# Designing a nanobody against a nucleotidyl transferase domain

The target, a polymerase nucleotidyl transferase domain-containing protein or one domain of it: MSTVRVTYFDKEAVHRALQEYVHALVERHPELEEVVLFGSLVTGTPVPGSDVDLLLILRESDRPFLERIARFLPSRFPVDVDVFPYTRAEIERMTADRNWLVCSALRTGRTLFRRSA

The starting nanobody: QVQLVETGGGLVQPGGSLRLSCTASGFAIFEKGMNWVRQAPGKGLEWLSGIIKGSGETYYADSVKGRFTISRDNAKNTLYLQMNSLQPDDTAVYFCAKGGIGALLYGGRGLRFRYWGQGTQVTVSS

A model of the two together, with the target as the first chain:
Amino acid sequence: MSTVRVTYFDKEAVHRALQEYVHALVERHPELEEVVLFGSLVTGTPVPGSDVDLLLILRESDRPFLERIARFLPSRFPVDVDVFPYTRAEIERMTADRNWLVCSALRTGRTLFRRSA
Amino acid sequence: QVQLVETGGGLVQPGGSLRLSCTASGFAIFEKGMNWVRQAPGKGLEWLSGIIKGSGETYYADSVKGRFTISRDNAKNTLYLQMNSLQPDDTAVYFCAKGGIGALLYGGRGLRFRYWGQGTQVTVSS
């Protein structure tokens, strides 16, 4: 399969793909409680080569972190996607430790999905 | 204009060490996930190690854990792979790649790295 080099950032295509992807994740993963978009799509000006950064907040998980990533990554997406699937307990611990990635995502990110209680 | 250039490969005897470098341009490596992958002769791509954007947590494939160490120097915009205790089956072309660290865990299904270098050859032989 040939790879198409993108010379500009197509915001509409990415937004549409993101909506579909989040919808699919929510249906497939009942443990998924929140999806937070962060990084350059929220805080900066996207350019060619920009990725989608998603913090995925899970109620719980018995899987190692790398295995979670593999299960959440989309098989096809118009730009690179980077997912960070952490449990609530891990988020709490990482926040207490002032982990840059988690703190940045929670401070500046935009919530795309939050599960109703 | 993302560019990644790997250097530091060469011929080394079993048990030896090498340090690979990957100099990036067109983006800041602090802001991206960065990875090392390799391709042995006649084989598919194998993910070796990755470092998470920003916070810099590192992960390793079981085949290299304890022997290889990924690191970065944000000021030089350079990613490193320190390889110790090299064996003949480590012989491969080594590439650095920009992207999320899980991109190749599914065995090359829809290769997810859009940006990677030309690679540097490592040969381990007595």
């Amino acid at each position: 399969m040939s790879t198409v080099r993108v010379t500009y950032f197509d915001k509409e295509a990415v937004h549409r793909a993101l909506q579909e992807y989040v919808h699919a994740l929510v249906e497939r993963h009942p443990e998924l409680e929140e999806v937070v978009l962060f990084g350059s799509l929220v805080t900066g000006t996207p350019v060619p080569g920009s990725d989608v950064d998603l913090l995925l907040i899970l109620r719980e998980s018995d899987r190692p972190f790398l295995e979670r990533i593999a299960r959440f990554l989309p098989s096809r997406f118009p730009v690179d996607v980077d997912v960070f699937p952490y449990t609530r307990a891990e988020i709490e611990r990482m926040t207490a430790d002032r982990n840059w990635l988690v703190c940045s995502a929670l401070r500046t990110g935009r919530t795309l999905f939050r599960r109703s209680a | 204009q993302v560019q990644l250039v790997e250097t530091g490969g060469g011929l080394v005897q079993p048990g030896g060490s090498l340090r690979l470098s990957c100099t990036a341009s067109g983006f800041a490596i602090f802001e991206k996930g960065m990875n090392w992958v390799r391709q042995a002769p006649g084989k598919g791509l194998e993910w070796l190690s990755g470092i998470i954007k920003g916070s810099g947590e590192t992960y390793y494939a079981d085949s290299v854990k304890g022997r290889f160490t990924i690191s970065r120097d944000n000021a030089k915009n350079t990613l490193y792979l320190q390889m110790n205790s090299l064996q003949p089956d480590d012989t491969a072309v080594y590439f650095c790649a920009k992207g999320g660290i899980g991109a190749l865990l599914y065995g090359g299904r829809g290769l997810r790295f859009r940006y990677w270098g030309q690679g540097t050859q490592v040969t381990v032989s007595s």

The target site combines an acidic patch (D51, D53, D80, D82) with hydrophobic surfaces around F84, W100 and L101 and along a helix bearing F65, L66, I69 and A70. The binder meets it mainly through CDR2 and CDR3.

Numbering is sequential along each chain and follows no antibody scheme. Edits are always to the binder, and each trial is compared with the working design, the best so far. All structures and effects on binding are a prediction model's presumably reasonable guesses, and none is measured.

## The edges and center of the site

Trial 1, Y115P, is predicted to be neutral and is not kept. In CDR3, Y115 rests against target G49, whereas proline finds no lasting partner. The pose shifts and binder R114 loses its salt bridge to target D80, at no evident net cost.

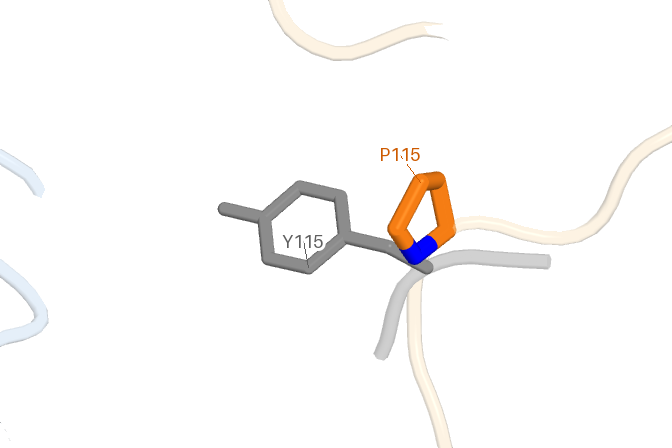
Y115P, with the old binder laid onto the new pose; close-ups show old side chains in gray, new ones in orange and any target residues in blue. Throughout, dashed lines are the polar contacts of just the one model drawn; a bond that most other predictions lack is treated as absent in the text.

Trial 2 combines F30Y with Y106L, and predicted binding is greatly reduced. Beforehand, F30 in CDR1 lies against target W100, and Y106 in CDR3 against target A70. The variant cannot be placed reliably, so the contacts do not reveal which edit is responsible.

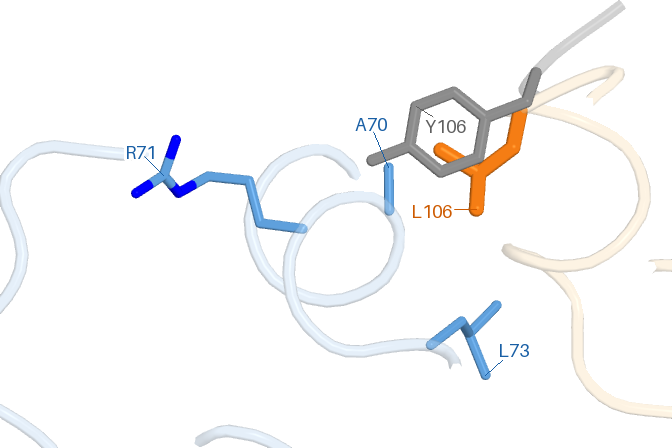
Y106L beside target A70, R71 and L73.

Trial 3, K53W, is predicted to destabilize the complex severely. In CDR2, K53 forms a salt bridge with target D53 while lying against F84 and L101. Tryptophan removes the charge and adds bulk, either of which may explain why no dependable pose emerges.

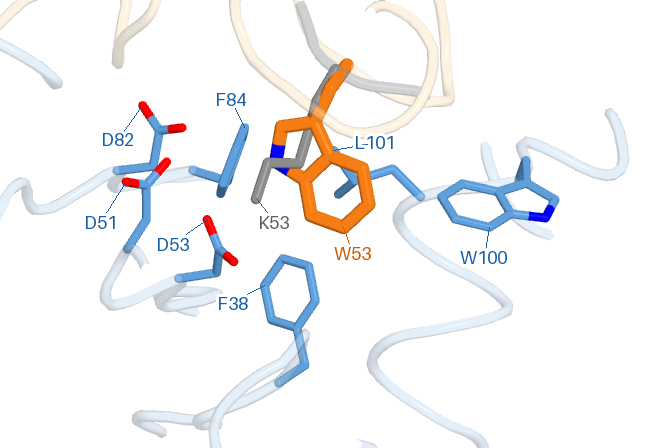
K53W among target D51, D53, D82, F84 and L101.

In trial 4, S55Y with R114W leaves predicted binding about unchanged, so the starting design stays. Binder position 55 only grazes target N99 and W100, before and after. Tryptophan gives up R114's salt bridge to target D80 and its hydrogen bonds to the target backbone at F77 and P78. In the shifted pose, binder F113 settles onto target V79 and D80, which may compensate.

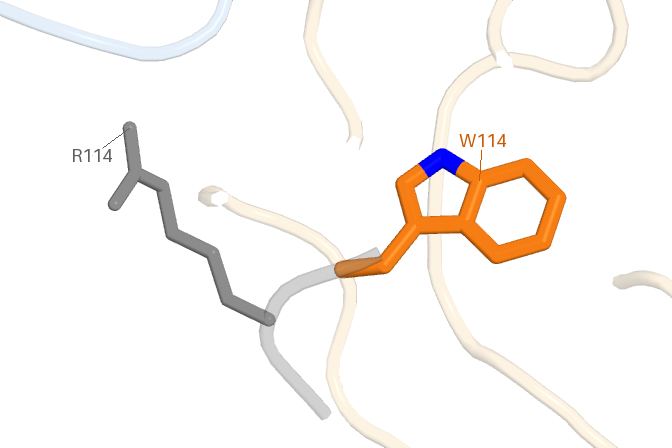
R114W, with the old binder laid onto the new pose.

## The hydrophobic surfaces

Trial 5, G54L with I101V, outperforms the starting design in silico and becomes the working design. In CDR2, glycine hardly reaches target W100, but leucine nestles against both W100 and L101. In CDR3, the shorter valine loosens the contact with target I69, while L111 gains one with target L73. Burying more hydrophobic surface at position 54 is a plausible cause, although neither edit is tested alone.

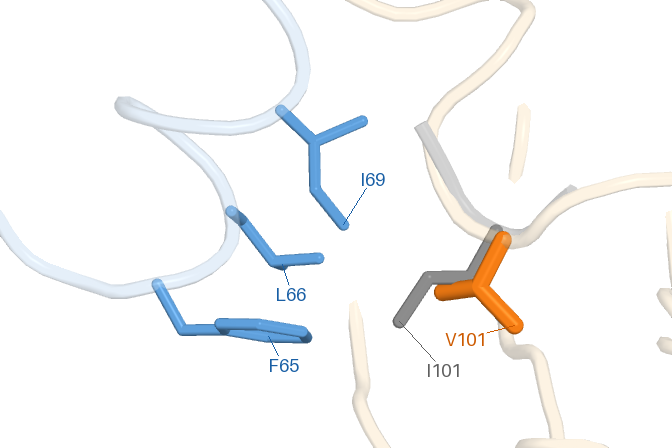
I101V beside target F65, L66 and I69.

Trial 6, Y59L with R112T, is predicted to be deleterious. Leucine retains the CDR2 tyrosine's contacts with target F65 and L66, and threonine loses only a glancing contact with target D80. Binder E57 moves its hydrogen bond from target N99 to Y86. These changes do not clearly explain the decline.

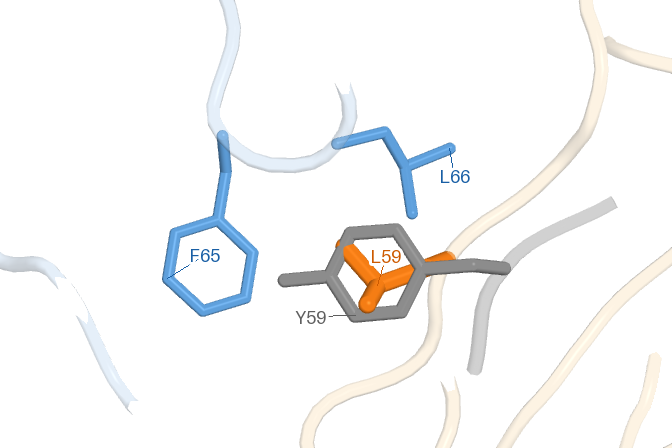
Y59L beside target F65 and L66.

With I52L and Y106E, trial 7 is much less likely to bind, by the model. In the working design, I52 sits on target F84, and Y106 on target E67 and A70. The variant has no reliable pose. Leucine's different branching may fit poorly, or glutamate may be repelled by target E67.

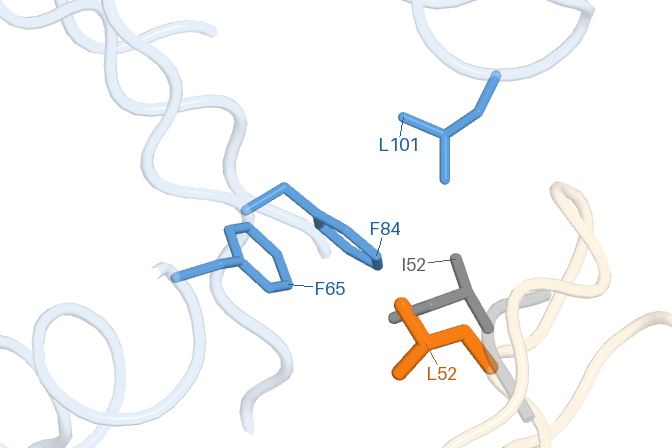
I52L near target F65, F84 and L101.

Trial 8 pairs I52L with Y115W and underperforms badly in silico. Tryptophan replaces a tyrosine that hydrogen-bonds to the backbone of target G49, and again the binder's placement is uncertain. Sharing I52L with trial 7 suggests that the fit against target F84 is sensitive to shape, without proving it.

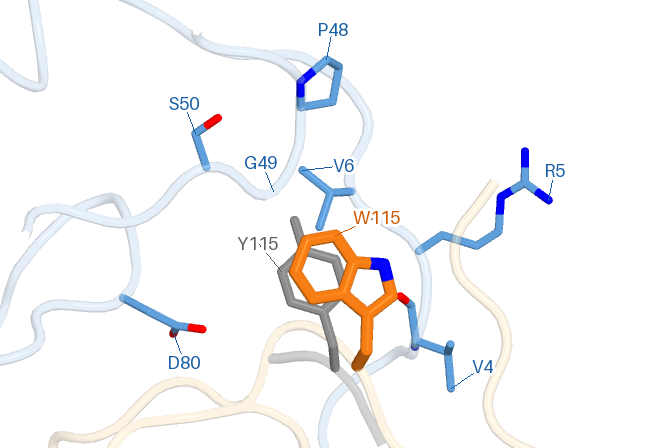
Y115W near target V4, P48, G49 and D80.

## CDR2 and the middle of CDR3

In trial 9, K53L sharply reduces predicted binding. Leucine could in principle cover target F84 as lysine does, but it cannot pair with target D53, and no convincing pose is found. Since it is much smaller than the tryptophan of trial 3, lost charge is the likelier common cause.

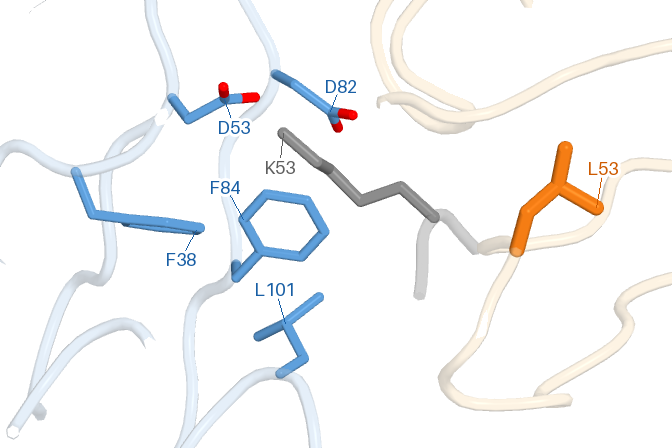
K53L laid onto the earlier pose, near target D53, D82 and F84.

Trial 10, G56D with L104R, is predicted to stabilize the complex, and both edits are carried forward. Binder position 56 has no stable partner before or after, and R104 gains only a light touch on target L73. The pose shifts, however: binder K53 adds a salt bridge to target D82, binder L54 forms a backbone hydrogen bond with target L101, and binder S55 bonds to target N99. The benefit may therefore be indirect, through better seating of CDR2.

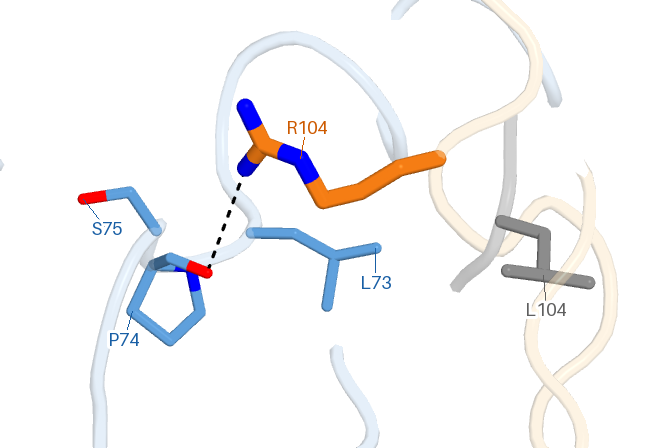
L104R near target L73, P74 and S75.

Trial 11, L54V with R104S, is predicted to be strongly deleterious. Valine still meets target W100 and L101 but loses the backbone hydrogen bond, and serine no longer reaches target L73. As the pose shifts, binder F30 leaves target W100, and the new links to target D82 and N99 disappear. A short, β-branched residue may seat CDR2 poorly, though R104S could contribute.

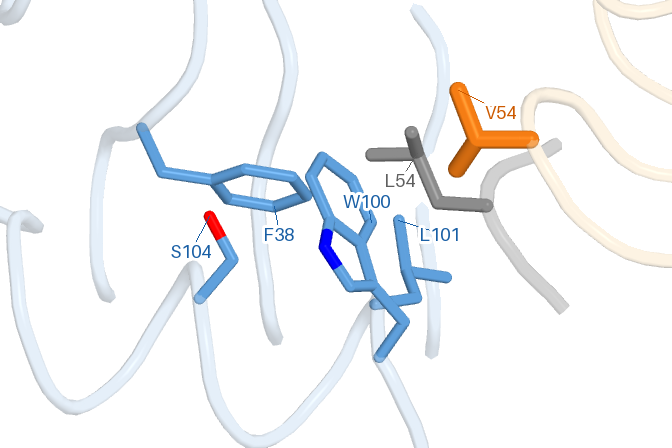
L54V among target F38, W100, L101 and S104.

Trial 12 introduces L54D and Y106R, and predicted binding falls steeply. Aspartate keeps leucine's contacts, and arginine meets target S75 in place of A70. Binder K53 again loses target D82, and binder S55 loses target N99. A charge pressed against hydrophobic W100 and L101 of the target is probably costly, but the edits are not separated.

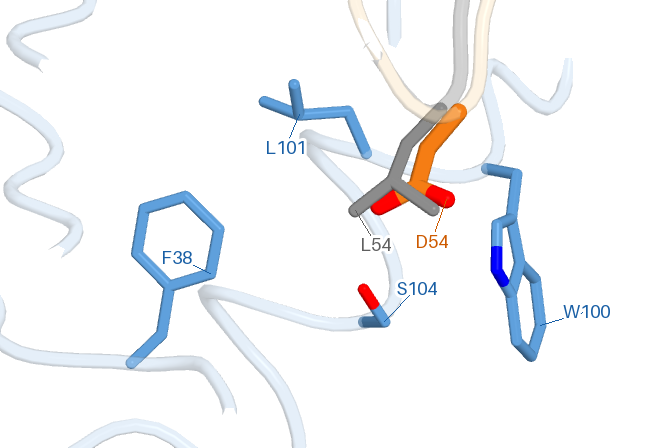
L54D among target F38, W100, L101 and S104.

Trial 13, Y59F with Y106K, makes little difference in silico and is not adopted. Phenylalanine preserves the packing against target F65 and L66, suggesting that the hydroxyl is dispensable. Lysine drops the contact with target A70, which apparently contributes little.

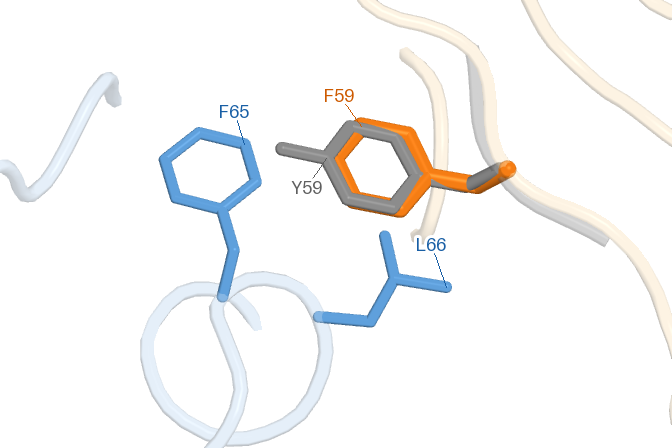
Y59F beside target F65 and L66.

Trial 14, S55M, makes the nanobody far less likely to bind, by the model. Methionine trades serine's hydrogen bond to target N99 for packing against L101. The pose shifts, breaking contacts from binder F30 to target W100 and hydrogen bonds to target L101 and Y86. The longer side chain seems to gain its contact at its neighbors' expense.

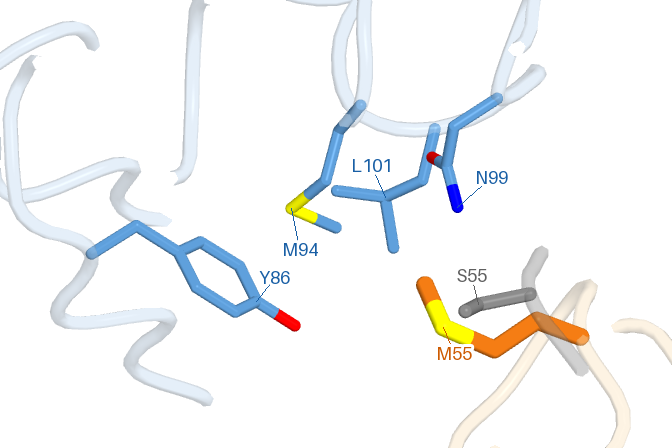
S55M near target Y86, M94, N99 and L101.

Trial 15, K53H with Y59M, is predicted to destabilize the complex greatly. In the working design, K53 reaches target D51, D53 and D82, while Y59 covers target F65 and L66. The variant's pose is unresolved. Histidine is shorter than lysine and mostly uncharged, consistent with the earlier losses at this position, though removing Y59's ring may also matter.

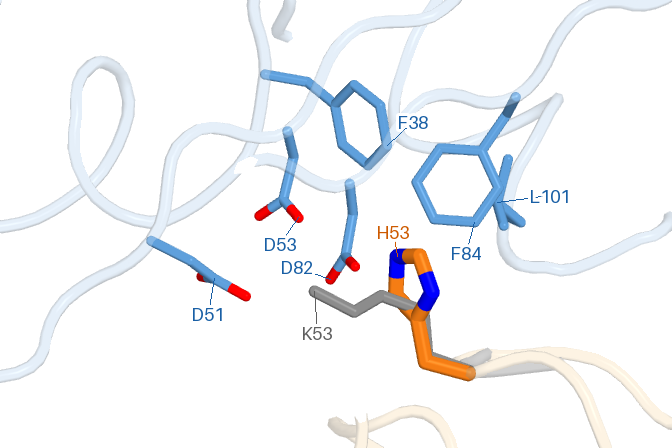
K53H laid onto the earlier pose, near target D51, D53 and D82.

Trial 16, L54G with R104P, underperforms in silico. Glycine keeps the backbone hydrogen bond to target L101 but loses leucine's packing, proline loses touch with target L73, and binder K53 parts from target D82. The decline is milder than in trial 11, so side-chain size at position 54 alone does not account for the results.

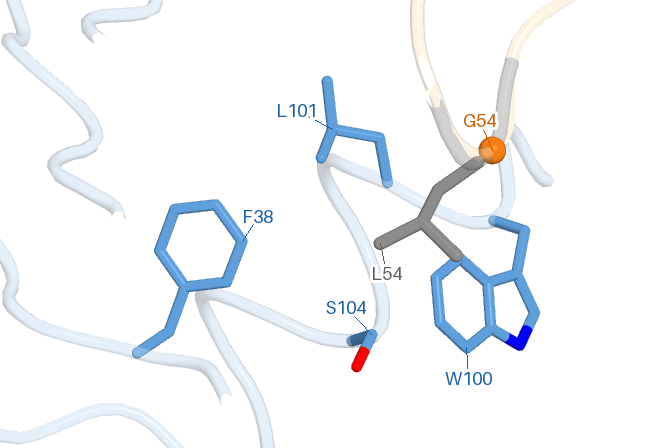
L54G among target F38, W100, L101 and S104.

In trial 17, Y106G improves predicted binding and is kept. Glycine gives up the contact with target A70, but binder V101 and R104 now press against target L66, and R104 hydrogen-bonds to its backbone. Removing the ring, or adding flexibility, may let CDR3 settle closer to the helix.

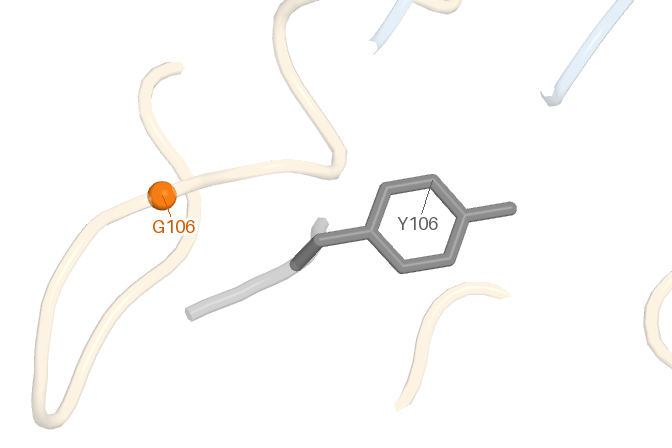
Y106G, with the old binder laid onto the new pose.

## The whole interface

The best design carries G54L, G56D, I101V, L104R and Y106G, and it far outperforms the start in silico.

Its sequence: QVQLVETGGGLVQPGGSLRLSCTASGFAIFEKGMNWVRQAPGKGLEWLSGIIKLSDETYYADSVKGRFTISRDNAKNTLYLQMNSLQPDDTAVYFCAKGGVGARLGGGRGLRFRYWGQGTQVTVSS

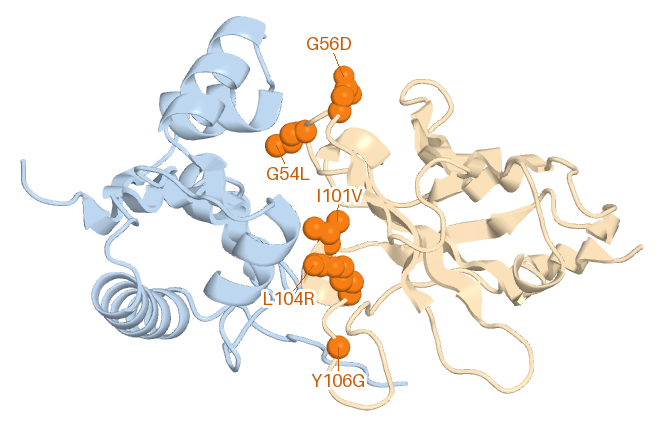
The final complex, with the target pale blue, the binder pale orange and side chains that differ from the start as orange spheres.

The predictions favor an interface anchored by CDR2. The clearest preference is for lysine at binder position 53, pairing with target D53 and D82 while lying on F84. Serine at 55, bonded to target N99, is strongly preferred to methionine, although tyrosine is tolerated in an earlier paired trial. Paired edits also point, less firmly, to isoleucine at 52 against target F84, leucine at 54 against target W100 and L101, and an aromatic ring at 59 against target F65 and L66.

Around this core, binder F30 covers target W100, and binder W47, V101 and R104 gather on target L66, with glycine favored over tyrosine at 106. Binder positions 114 and 115 appear more tolerant. The predictions argue against removing the charge at 53 and, more tentatively, against changing the branching at 52 or placing valine or aspartate at 54.